The target is the DnaA N-terminal domain-containing protein from Paenibacillus.

Target sequence: MNLLERRLVSLMKQMSTEEQQDLCIQAGLMIYMKEGLKREEIKINISEDFKSKFERDVNKDEMLWMYALEEIKLYISPIEFETWFLTTKGKYNCDGTLIVLCRTSPQIVWLSRRHDSFIKLMVSTIIGDKVNIKYELLQ

Starting nanobody, numbered sequentially along the chain: EVQLQASGGGLVQAGGSLRLSCAASRSSFIRAIVGWYRQAPGKQRELVASITRLGRTNYPDSVKGRFAISRDNAENTVYLQMNSLKPEDTAVYYCNTPSAGEVDFWGQGTQVTVSS

Predicted complex (target, then binder):
């Protein structure tokens, strides 16, 4: 492990678990976007101390929406997030479409009518490109 | 609620530069996602730059490479640096942070006029 890697591990040890997780998700998403949204698994290689926490079998299609949800909850009340966003899942297709999978039809209506422009702004900014969003029932 | 105020517009020659500023009355909301939009007479308002809390950005092709959005958390301010300005960039520029599930308020904006 080189000097920079040792310094990064030392700094991460001073961070909360939540801050460490956020850093790894952010780095993984940066790698994901650098590869042009190809359908490849993303692994974050960090020091041995953090390897097992951050070495995930991450389905690339699901990672974008997971990161978007972490950003969204910073902008809205906990009650609104828990009501409308918390139970959703997402699949990002190679054609630039994000499918937001909702548990109920009212959830589809609320997200598509009241939050669509906000979600679109958030997701397009995260990926640095246009995005089409569809809302579907999770079966 | 949160109201963002855009400033820094003016008259500039084609090829010139301007830097717009976006400030909030309440500091907690400027850390949100912020978008810069513009609206020319008779046209729909369009996004020209956006920035997340953590600094990720997006631009439409029409301004990519010429415009740069940034934020200064110490000043609680978001900036739009506009370079290589063209007459078609003439518009009123607005900054906004869309509220999930609430009506957006746009404020007055700041006029940018690019002369040939």
């Amino acid at each position: 492990m080189n000097l920079l890697e040792r310094r990064l591990v030392s700094l991460m040890k001073q961070m909360s678990t939540e801050e460490q997780q956020d850093l790894c998700i952010q780095a993984g998403l940066m790698i994901y976007m650098k590869e042009g949204l190809k359908r490849e698994e993303i692994k974050i290689n960090i020091s041995e101390d953090f390897k097992s926490k951050f070495e995930r079998d991450v389905n690339k299609d699901e990672m974008l929406w997971m990161y978007a949800l972490e950003e969204i909850k910073l902008y809205i009340s906990p009650i609104e997030f828990e009501t409308w966003f918390l139970t959703t899942k997402g699949k990002y297709n190679c054609d630039g479409t994000l499918i937001v999978l909702c548990r109920t039809s009212p959830q589809i209506v609320w997200l598509s009518r009241r939050h669509d422009s906000f979600i679109k702004l958030m997701v397009s900014t995260i990926i640095g490109d246009k995005v089409n969003i569809k809302y579907e029932l999770l079966q | 609620e949160v109201q963002l105020q855009a400033s820094g517009g003016g008259l500039v020659q084609a090829g010139g530069s301007l830097r717009l500023s976006c400030a909030a009355s309440r500091s907690s909301f400027i850390r949100a996602i912020v978008g810069w939009y513009r609206q020319a007479p008779g046209k729909q308002r369009e996004l020209v730059a956006s920035i997340t809390r953590l600094g990720r950005t997006n631009y439409p092709d029409s301004v990519k490479g010429r415009f740069a959005i940034s934020r200064d958390n110490a000043e609680n301010t978001v900036y739009l640096q506009m370079n290589s300005l063209k007459p078609e960039d003439t518009a009123v520029y607005y900054c906004n942070t869309p509220s999930a599930g609430e009506v957006d308020f746009w404020g007055q904006g700041t006029q940018v006029t690019v002369s040939s």

Every structure here, and every gain, loss or tie, is a computational estimate rather than a measurement.

The first trial is A32V+R53T+L54A+R56A. In CDR1, Ala32 grazes target Tyr75. In CDR2, Arg53 rests on target Leu74, Leu54 makes only glancing contacts, and Arg56 lies against target Ile126 and hydrogen-bonds to its backbone. The variant is predicted to perform on par with the starting design, which we keep. Val32 now leans on target Tyr75 and Thr53 hydrogen-bonds to it, while Ala56 trades target Ile126 for Thr125. Gains and losses may simply cancel.

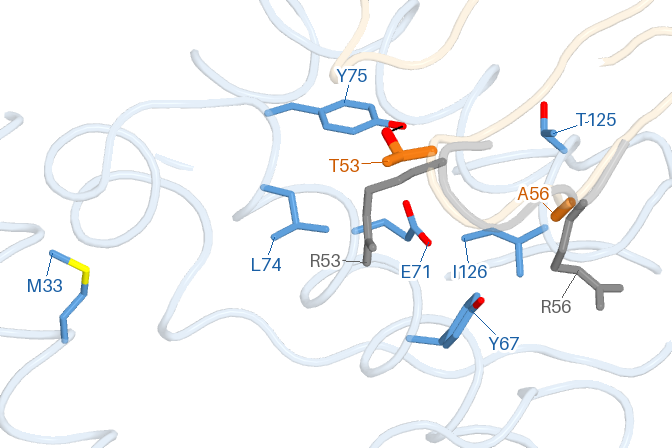
R56A and R53T near target Leu74, Tyr75, Thr125 and Ile126, with old side chains gray, new ones orange and target residues blue. The close-ups each come from a single predicted structure, whose polar contacts are dashed; some don't hold up in repeat predictions, and the text doesn't count them.

Next is I33Y. Binder Ile33 sits against target Phe118, Leu121, Met122 and Thr125, with a backbone hydrogen bond to Tyr75. The substitution yields a binder predicted to grip less firmly, and it is dropped. The variant cannot be placed reliably, so there are no contacts to read, but this largely hydrophobic patch may have no room or partner for a hydroxyl at the tip of a ring.

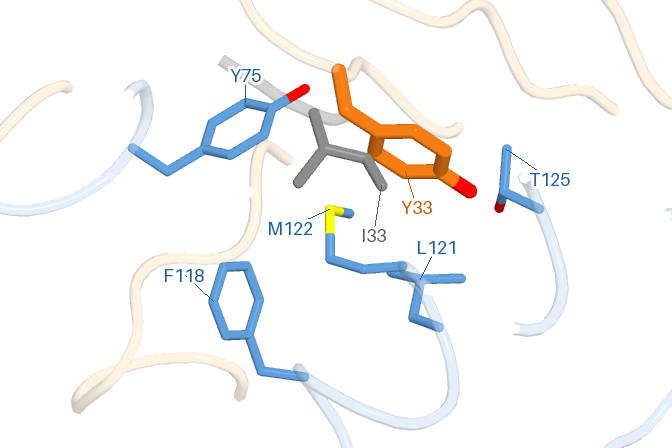
I33Y among target Tyr75, Phe118, Leu121, Met122 and Thr125.

I33Q+G101W changes the same hydrophobic contact along with CDR3's Gly101, whose backbone hydrogen-bonds to target His115. The pair renders the binder less potent in the prediction and is set aside. Again the binding geometry is uncertain. Burying a polar amide at 33 could be costly, as could fitting an indole where there was no side chain.

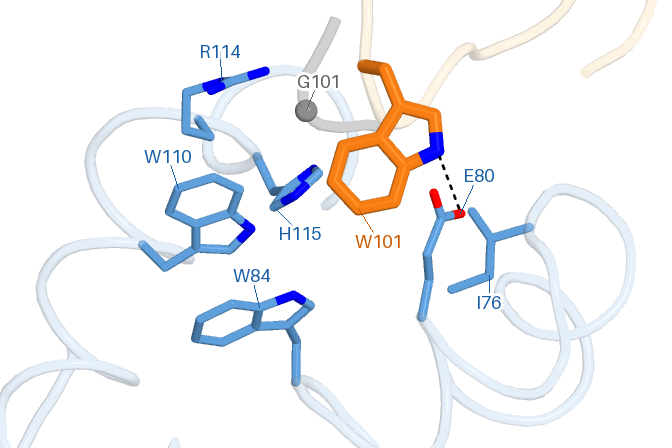
G101W near target Glu80, Arg114 and His115.

In L54F+A100G+G101V, the binder gives up the lightly engaged Leu54, the Ala100 that touches target His115 and Phe118, and Gly101 with its bond to His115. Relative to the starting design, the predicted interaction is weaker, so nothing is kept. No trustworthy complex emerges. Moving the glycine could change the shape CDR3 prefers, though the phenylalanine might equally be responsible.

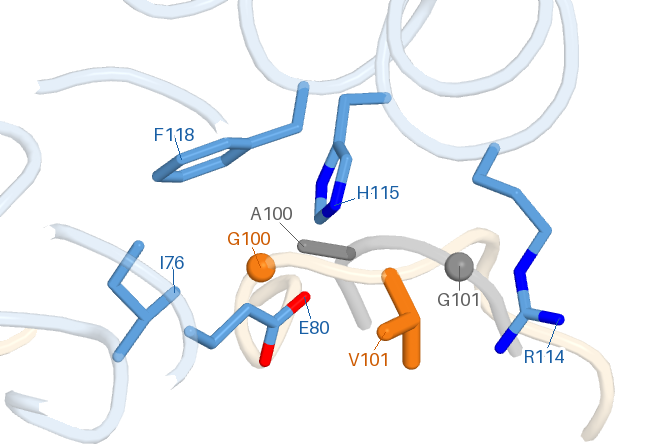
A100G and G101V beside target Arg114, His115 and Phe118.

I33L swaps an isomer for the isoleucine lying on target Phe118, Leu121, Met122 and Thr125. This variant is predicted to bind better and becomes the best design so far. Leu33 keeps the backbone bond to target Tyr75 and now also presses against that residue, while letting go of Thr125. Moving the branch one carbon outward probably improves the fit at no cost in hydrophobicity.

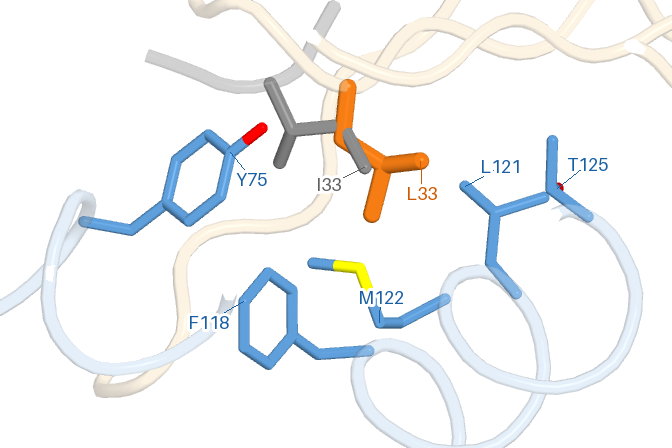
I33L with target Tyr75, Phe118, Leu121, Met122 and Thr125.

On that background comes A32Y+R56Y+G101D+E102S. Binder Ala32 touches target Tyr75, and Arg56 covers target Thr125 and Ile126, bonding to the latter's backbone. Binder Gly101 now bonds to the backbone of target Arg114, which Glu102 only brushes. Carrying these substitutions, the binder is improved in predicted binding, and all four go forward.

The nanobody shifts on the target. Its Tyr32 lies on target Tyr75, its Tyr56 on Ile126, and its Ser102 bonds to the Arg114 backbone. Binder Leu33 and Leu54 pick up target Thr125 and Tyr67, respectively. Asp101 lands near target Glu80, a potential repulsion. The aromatic surface and the short hydroxyl side chain are plausible gains, but neither is isolated.

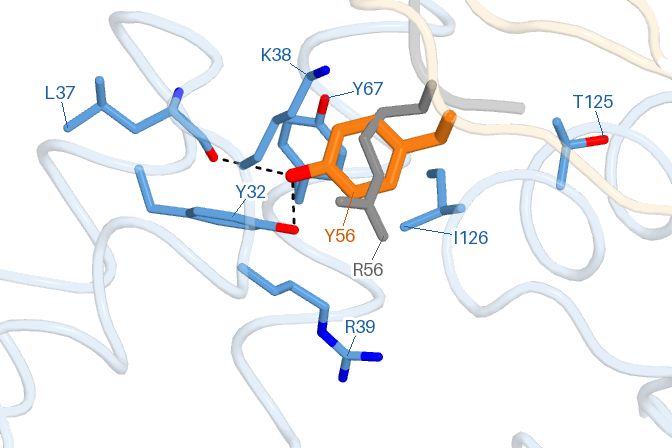
R56Y near target Tyr67, Thr125 and Ile126.

Y32M+L33F alters neighboring CDR1 residues that both touch target Tyr75, with Leu33 also reaching Leu121, Met122 and Thr125. The variant is predicted to outperform the best design so far and replaces it. Met32 and Phe33 keep the same partners, and binder Asn58 loses a contact with target Asp129, so the contacts do not explain the gain. A ring evidently can fit at 33, which hints that tyrosine's difficulty was its hydroxyl, although the background has changed.

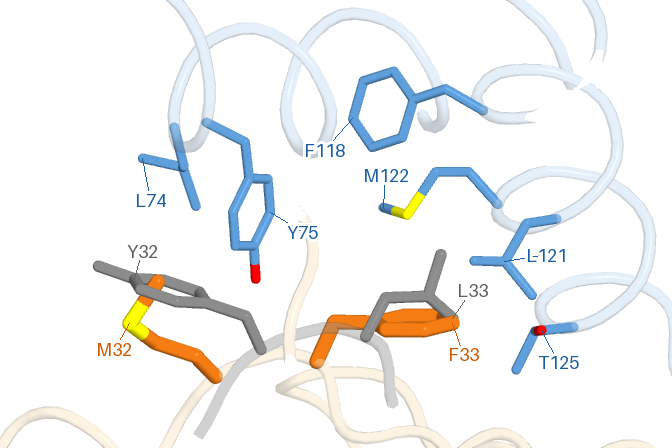
L33F and Y32M around target Tyr75, Leu121, Met122 and Thr125.

Then comes F33I+P98I. Binder Phe33 holds the hydrophobic patch and the backbone bond to target Tyr75, while CDR3's Pro98 sits on target Tyr75 and Phe118. The pair yields a binder predicted to grip more firmly, and we carry it forward.

The binder resettles. Ile33 contacts target Tyr75, Phe118, Leu121 and Met122 without the backbone bond, and Ile98 meets target Ser117. Binder Arg31 gains target Tyr75, and Thr52 hydrogen-bonds to target Glu71. Losses include binder Arg53's salt bridge to Glu71 and framework Leu47's contact with target Leu121. Removing the proline may let CDR3 relax. Since leucine beat isoleucine earlier, the preferred shape at 33 seems to depend on its surroundings.

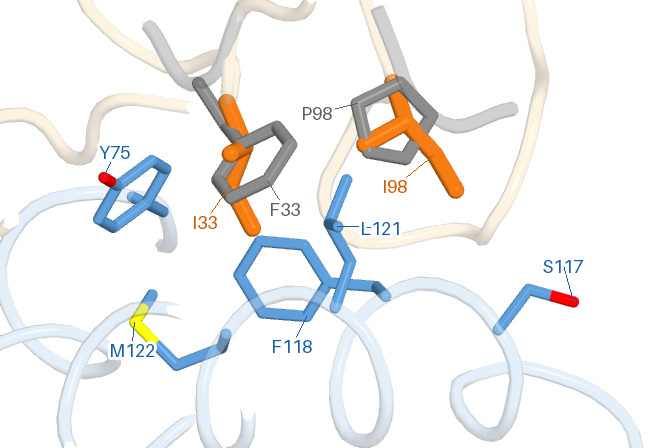
F33I and P98I near target Tyr75, Ser117, Phe118, Leu121 and Met122, with the old binder laid onto the new pose.

S50V+D101S replaces binder Ser50, hydrogen-bonded to target Thr125, and Asp101, which by now forms a salt bridge with target Arg114 while remaining close to Glu80. This renders the binder far less potent in the prediction, and it is discarded. Val50 touches Thr125 but has no hydroxyl to bond with, and Ser101 makes no lasting contact. Binder Arg31, Ile33 and Ile98 also lose contacts. The missing hydrogen bond, the missing salt bridge or both likely outweigh any relief from repulsion.

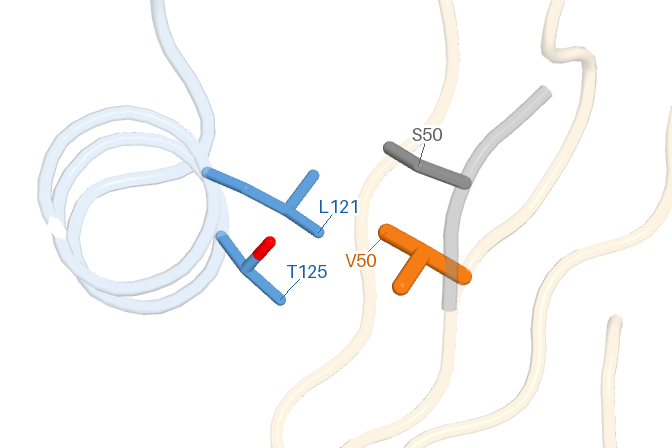
S50V beside target Leu121 and Thr125.

Y56Q concerns the binder tyrosine now spread across target Glu71, Thr125 and Ile126. Relative to the best design so far, the predicted interaction is much weaker, so tyrosine stays. Gln56 still reaches target Thr125 and Ile126, and exchanges Glu71 for Tyr67. With such similar partners, the difference is probably one of quality: a flexible polar chain covers this surface less well than a broad, rigid ring.

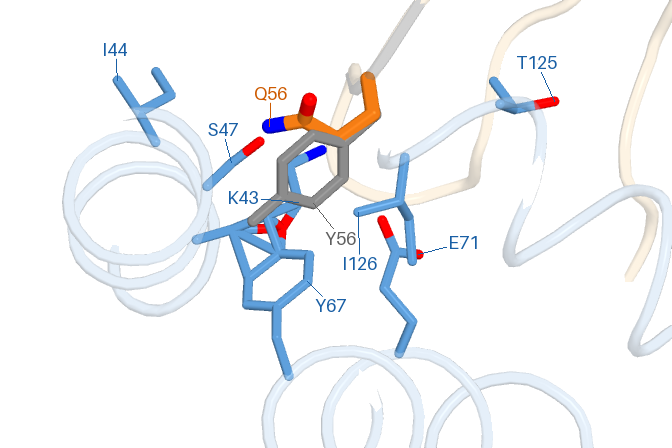
Y56Q with target Tyr67, Glu71, Thr125 and Ile126, the old binder laid onto the new pose.

In V34A+R53T+S99N, binder Val34 has no persistent target contact and Ser99 just skims target Phe118. Arg53 lies over target Leu74 and Tyr75, with hydrogen bonds to both. The variant is predicted to bind better and is our new reference.

Ala34 and Asn99 stay peripheral, but Thr53 nestles against target Tyr75, bonding to it through both side chain and backbone, and adds a backbone bond to Glu71. Binder Ile30 gains target Leu29 and Asn58 bonds to the target Asp129 backbone, while Tyr56 leaves Glu71. A short hydroxyl side chain may let CDR2 sit closer. R53T is not isolated, however, and it was also part of the first trial's tie.

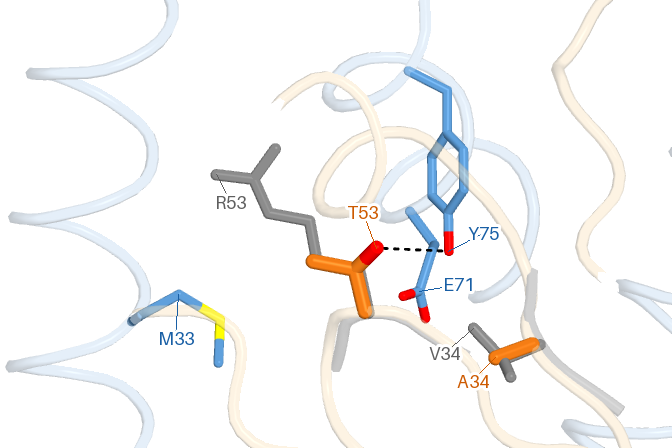
R53T and V34A shown with target Met33, Glu71 and Tyr75, the old binder laid onto the new pose.

G55Y puts a ring on a CDR2 glycine that has no regular partner on the target. Carrying it, the binder is about unchanged in predicted binding, and we stay with glycine. Tyr55 finds no stable partner either, so the extra bulk apparently neither helps nor obstructs.

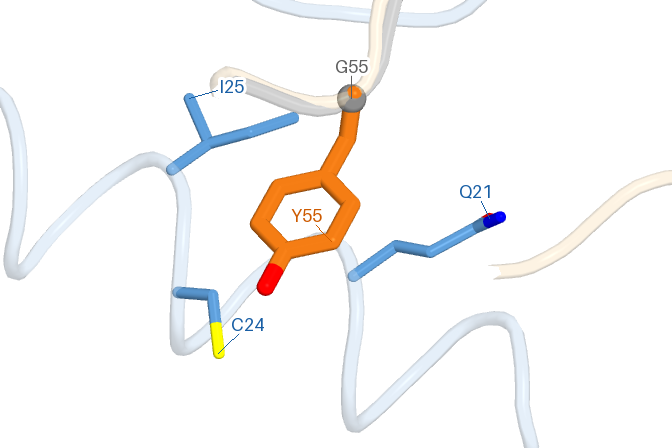
G55Y shown with target Gln21, Cys24 and Ile25.

M32A+T53P+L54V+G55L takes in binder Met32, now only skirting target Tyr75, the unengaged Gly55, and Thr53 with its bonds to target Glu71 and Tyr75. Binder Leu54 contacts target Tyr32, Glu71 and Leu74, and its backbone also bonds to Glu71. The variant is predicted to perform far worse than the best design so far and is dropped.

Pro53 still touches target Tyr75 but, lacking both a hydroxyl and a backbone NH, makes no hydrogen bonds. Val54 loses target Leu74 and the Glu71 bond, and binder Ile33 comes off Tyr75. Dismantling this CDR2 network is the likeliest cause, since positions 32 and 55 stay marginal.

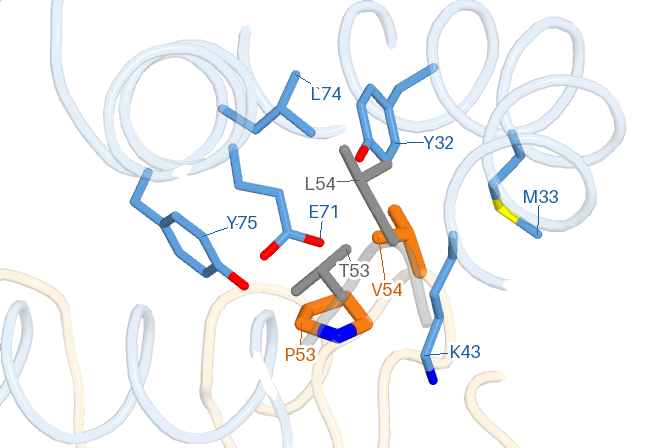
L54V and T53P against target Tyr32, Glu71, Leu74 and Tyr75.

R31I+A100S changes binder Arg31, which rests on target Tyr75, and Ala100, which touches target Phe118 and bonds through its backbone to His115. The pair yields a binder predicted to grip less firmly, and it is not kept. Both new residues preserve those contacts, and binder Tyr56 and Asn58 even add some, so the contacts leave this loss unexplained.

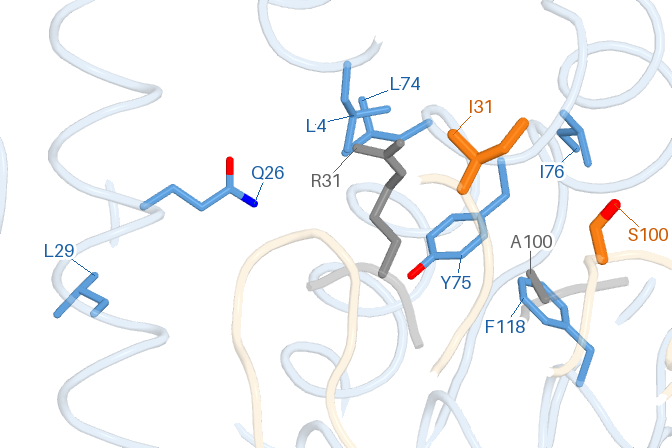
A100S and R31I near target Leu74, Tyr75 and Phe118.

Next comes I30E+M32F+Y56R+S102D. Binder Ile30 leans on target Leu29, Met32 skirts Tyr75, and Tyr56 covers Thr125 and Ile126. Binder Ser102 hydrogen-bonds to the backbone of target Arg114, Ser117 and Phe118. The set renders the binder much less potent in the prediction and is rejected.

Asp102 still bonds to the target backbone, at Asp116, Ser117 and Phe118, and Phe32 remains marginal. But Glu30 abandons target Leu29, Arg56 keeps only Ile126, and binder Thr53 and Leu54 each lose a contact. Putting charges in place of hydrophobic surface at 30 and 56 may be the cost, though aspartate cannot be cleared.

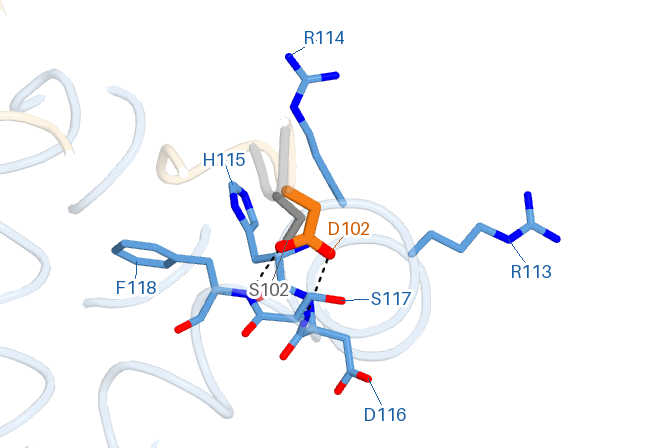
S102D beside the target stretch from Arg113 to Phe118.

I33V+Y56I trims binder Ile33, seated on target Tyr75, Phe118, Leu121 and Met122, and replaces the ring over target Thr125 and Ile126. Relative to the best design so far, the predicted interaction is weaker, and neither is retained. Val33 no longer reaches target Met122. Ile56 keeps both partners and adds target Tyr67, but binder Ile30, Leu54 and Asn58 shed contacts. Valine may underfill the patch, and a branched chain may stand in poorly for the ring.

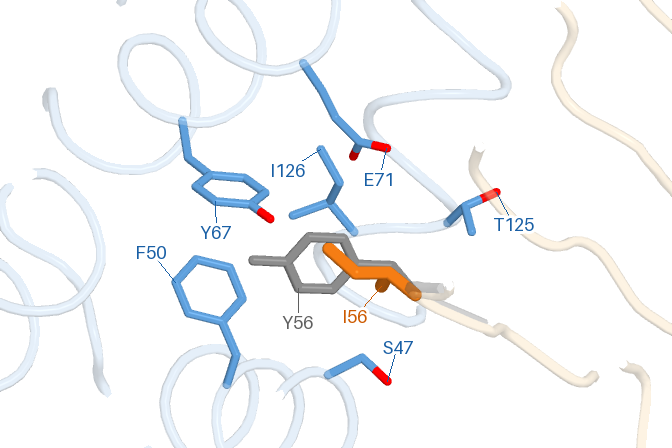
Y56I with target Tyr67, Thr125 and Ile126, the old binder laid onto the new pose.

R31P+S102H replaces binder Arg31, on target Tyr75, and Ser102, with its bonds to the target backbone at Arg114, Ser117 and Phe118. This variant is predicted to bind far worse and is set aside. The binder moves, and Pro31 touches target Met33, Leu74 and Tyr75, but His102 merely rests on target His115. The bonds at 102 vanish, along with binder Asp101's salt bridge and Ile98's contact with target Ser117. Histidine is probably too bulky for serine's niche, although proline may also drive the movement.

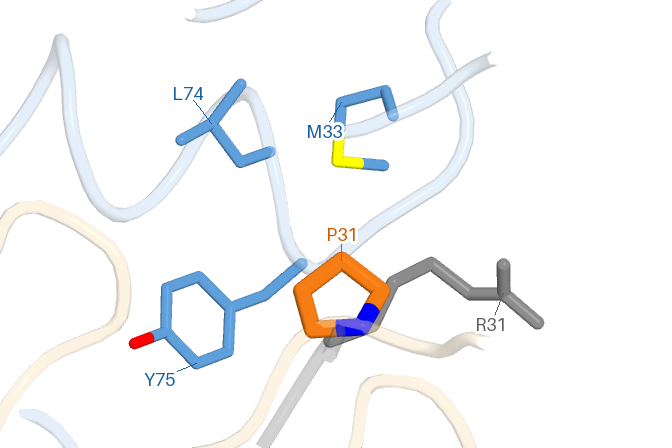
R31P against target Met33, Leu74 and Tyr75, with the old binder laid onto the new pose.

S50D+T53V+T57S+S102N changes binder Thr57, which only brushes target Thr125 and Gly128, and three hydrogen-bonding residues: Ser50 at target Thr125, Thr53 at Glu71 and Tyr75, and Ser102 at the backbone around Ser117. Carrying these, the binder is severely impaired in predicted binding, and the set is dropped. No dependable complex is obtained. Valine lacks threonine's hydroxyl, and aspartate and asparagine may crowd sites suited to serine, but the blame cannot be divided.

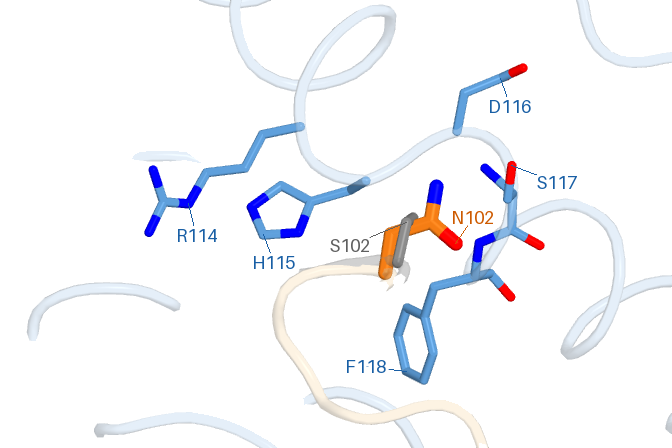
S102N near target Arg114 to Phe118, with the variant laid onto the earlier design's pose.

The best design overall is the one reached with V34A+R53T+S99N. It differs from the start by A32M+V34A+R53T+R56Y+P98I+S99N+G101D+E102S, and is predicted to bind far better, with a confidently modelled interface.

Final sequence: EVQLQASGGGLVQAGGSLRLSCAASRSSFIRMIAGWYRQAPGKQRELVASITTLGYTNYPDSVKGRFAISRDNAENTVYLQMNSLKPEDTAVYYCNTINADSVDFWGQGTQVTVSS

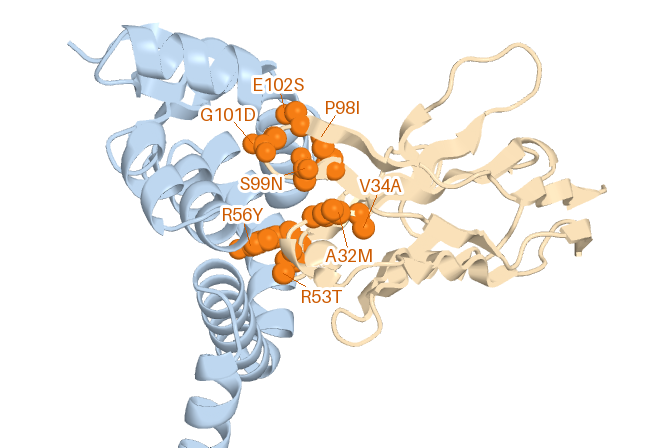
The whole final complex, with the target pale blue, the binder pale orange and side chains that differ from the start as orange spheres.

For this target, the predictions favor a hydrophobic center ringed by short hydrogen-bonding residues. Binder position 33 should fill the patch formed by target Tyr75, Phe118, Leu121 and Met122. Isoleucine, leucine or phenylalanine can serve, depending on context, while polar groups and the smaller valine appear only in poorer variants. In CDR1, the models also favor keeping Ile30 on target Leu29 and Arg31 on Tyr75.

In CDR2, they favor serine at 50 for target Thr125, threonines at 52 and 53 for Glu71 and Tyr75, leucine at 54 against Leu74, and tyrosine at 56 over Thr125 and Ile126, with binder Asn58 reaching the target Asp129 backbone. In CDR3, they favor Ile98 and Ala100 against target Phe118, an acid at 101 for Arg114 despite nearby Glu80, and serine at 102 for the backbone around Ser117.

They argue against removing the hydroxyls at binder positions 50 and 53, giving up the ring at 56, or enlarging 102, and they show no benefit from bulk at 55. Most of these preferences rest on combined substitutions, so the firmest are those tested alone, at 33, 55 and 56.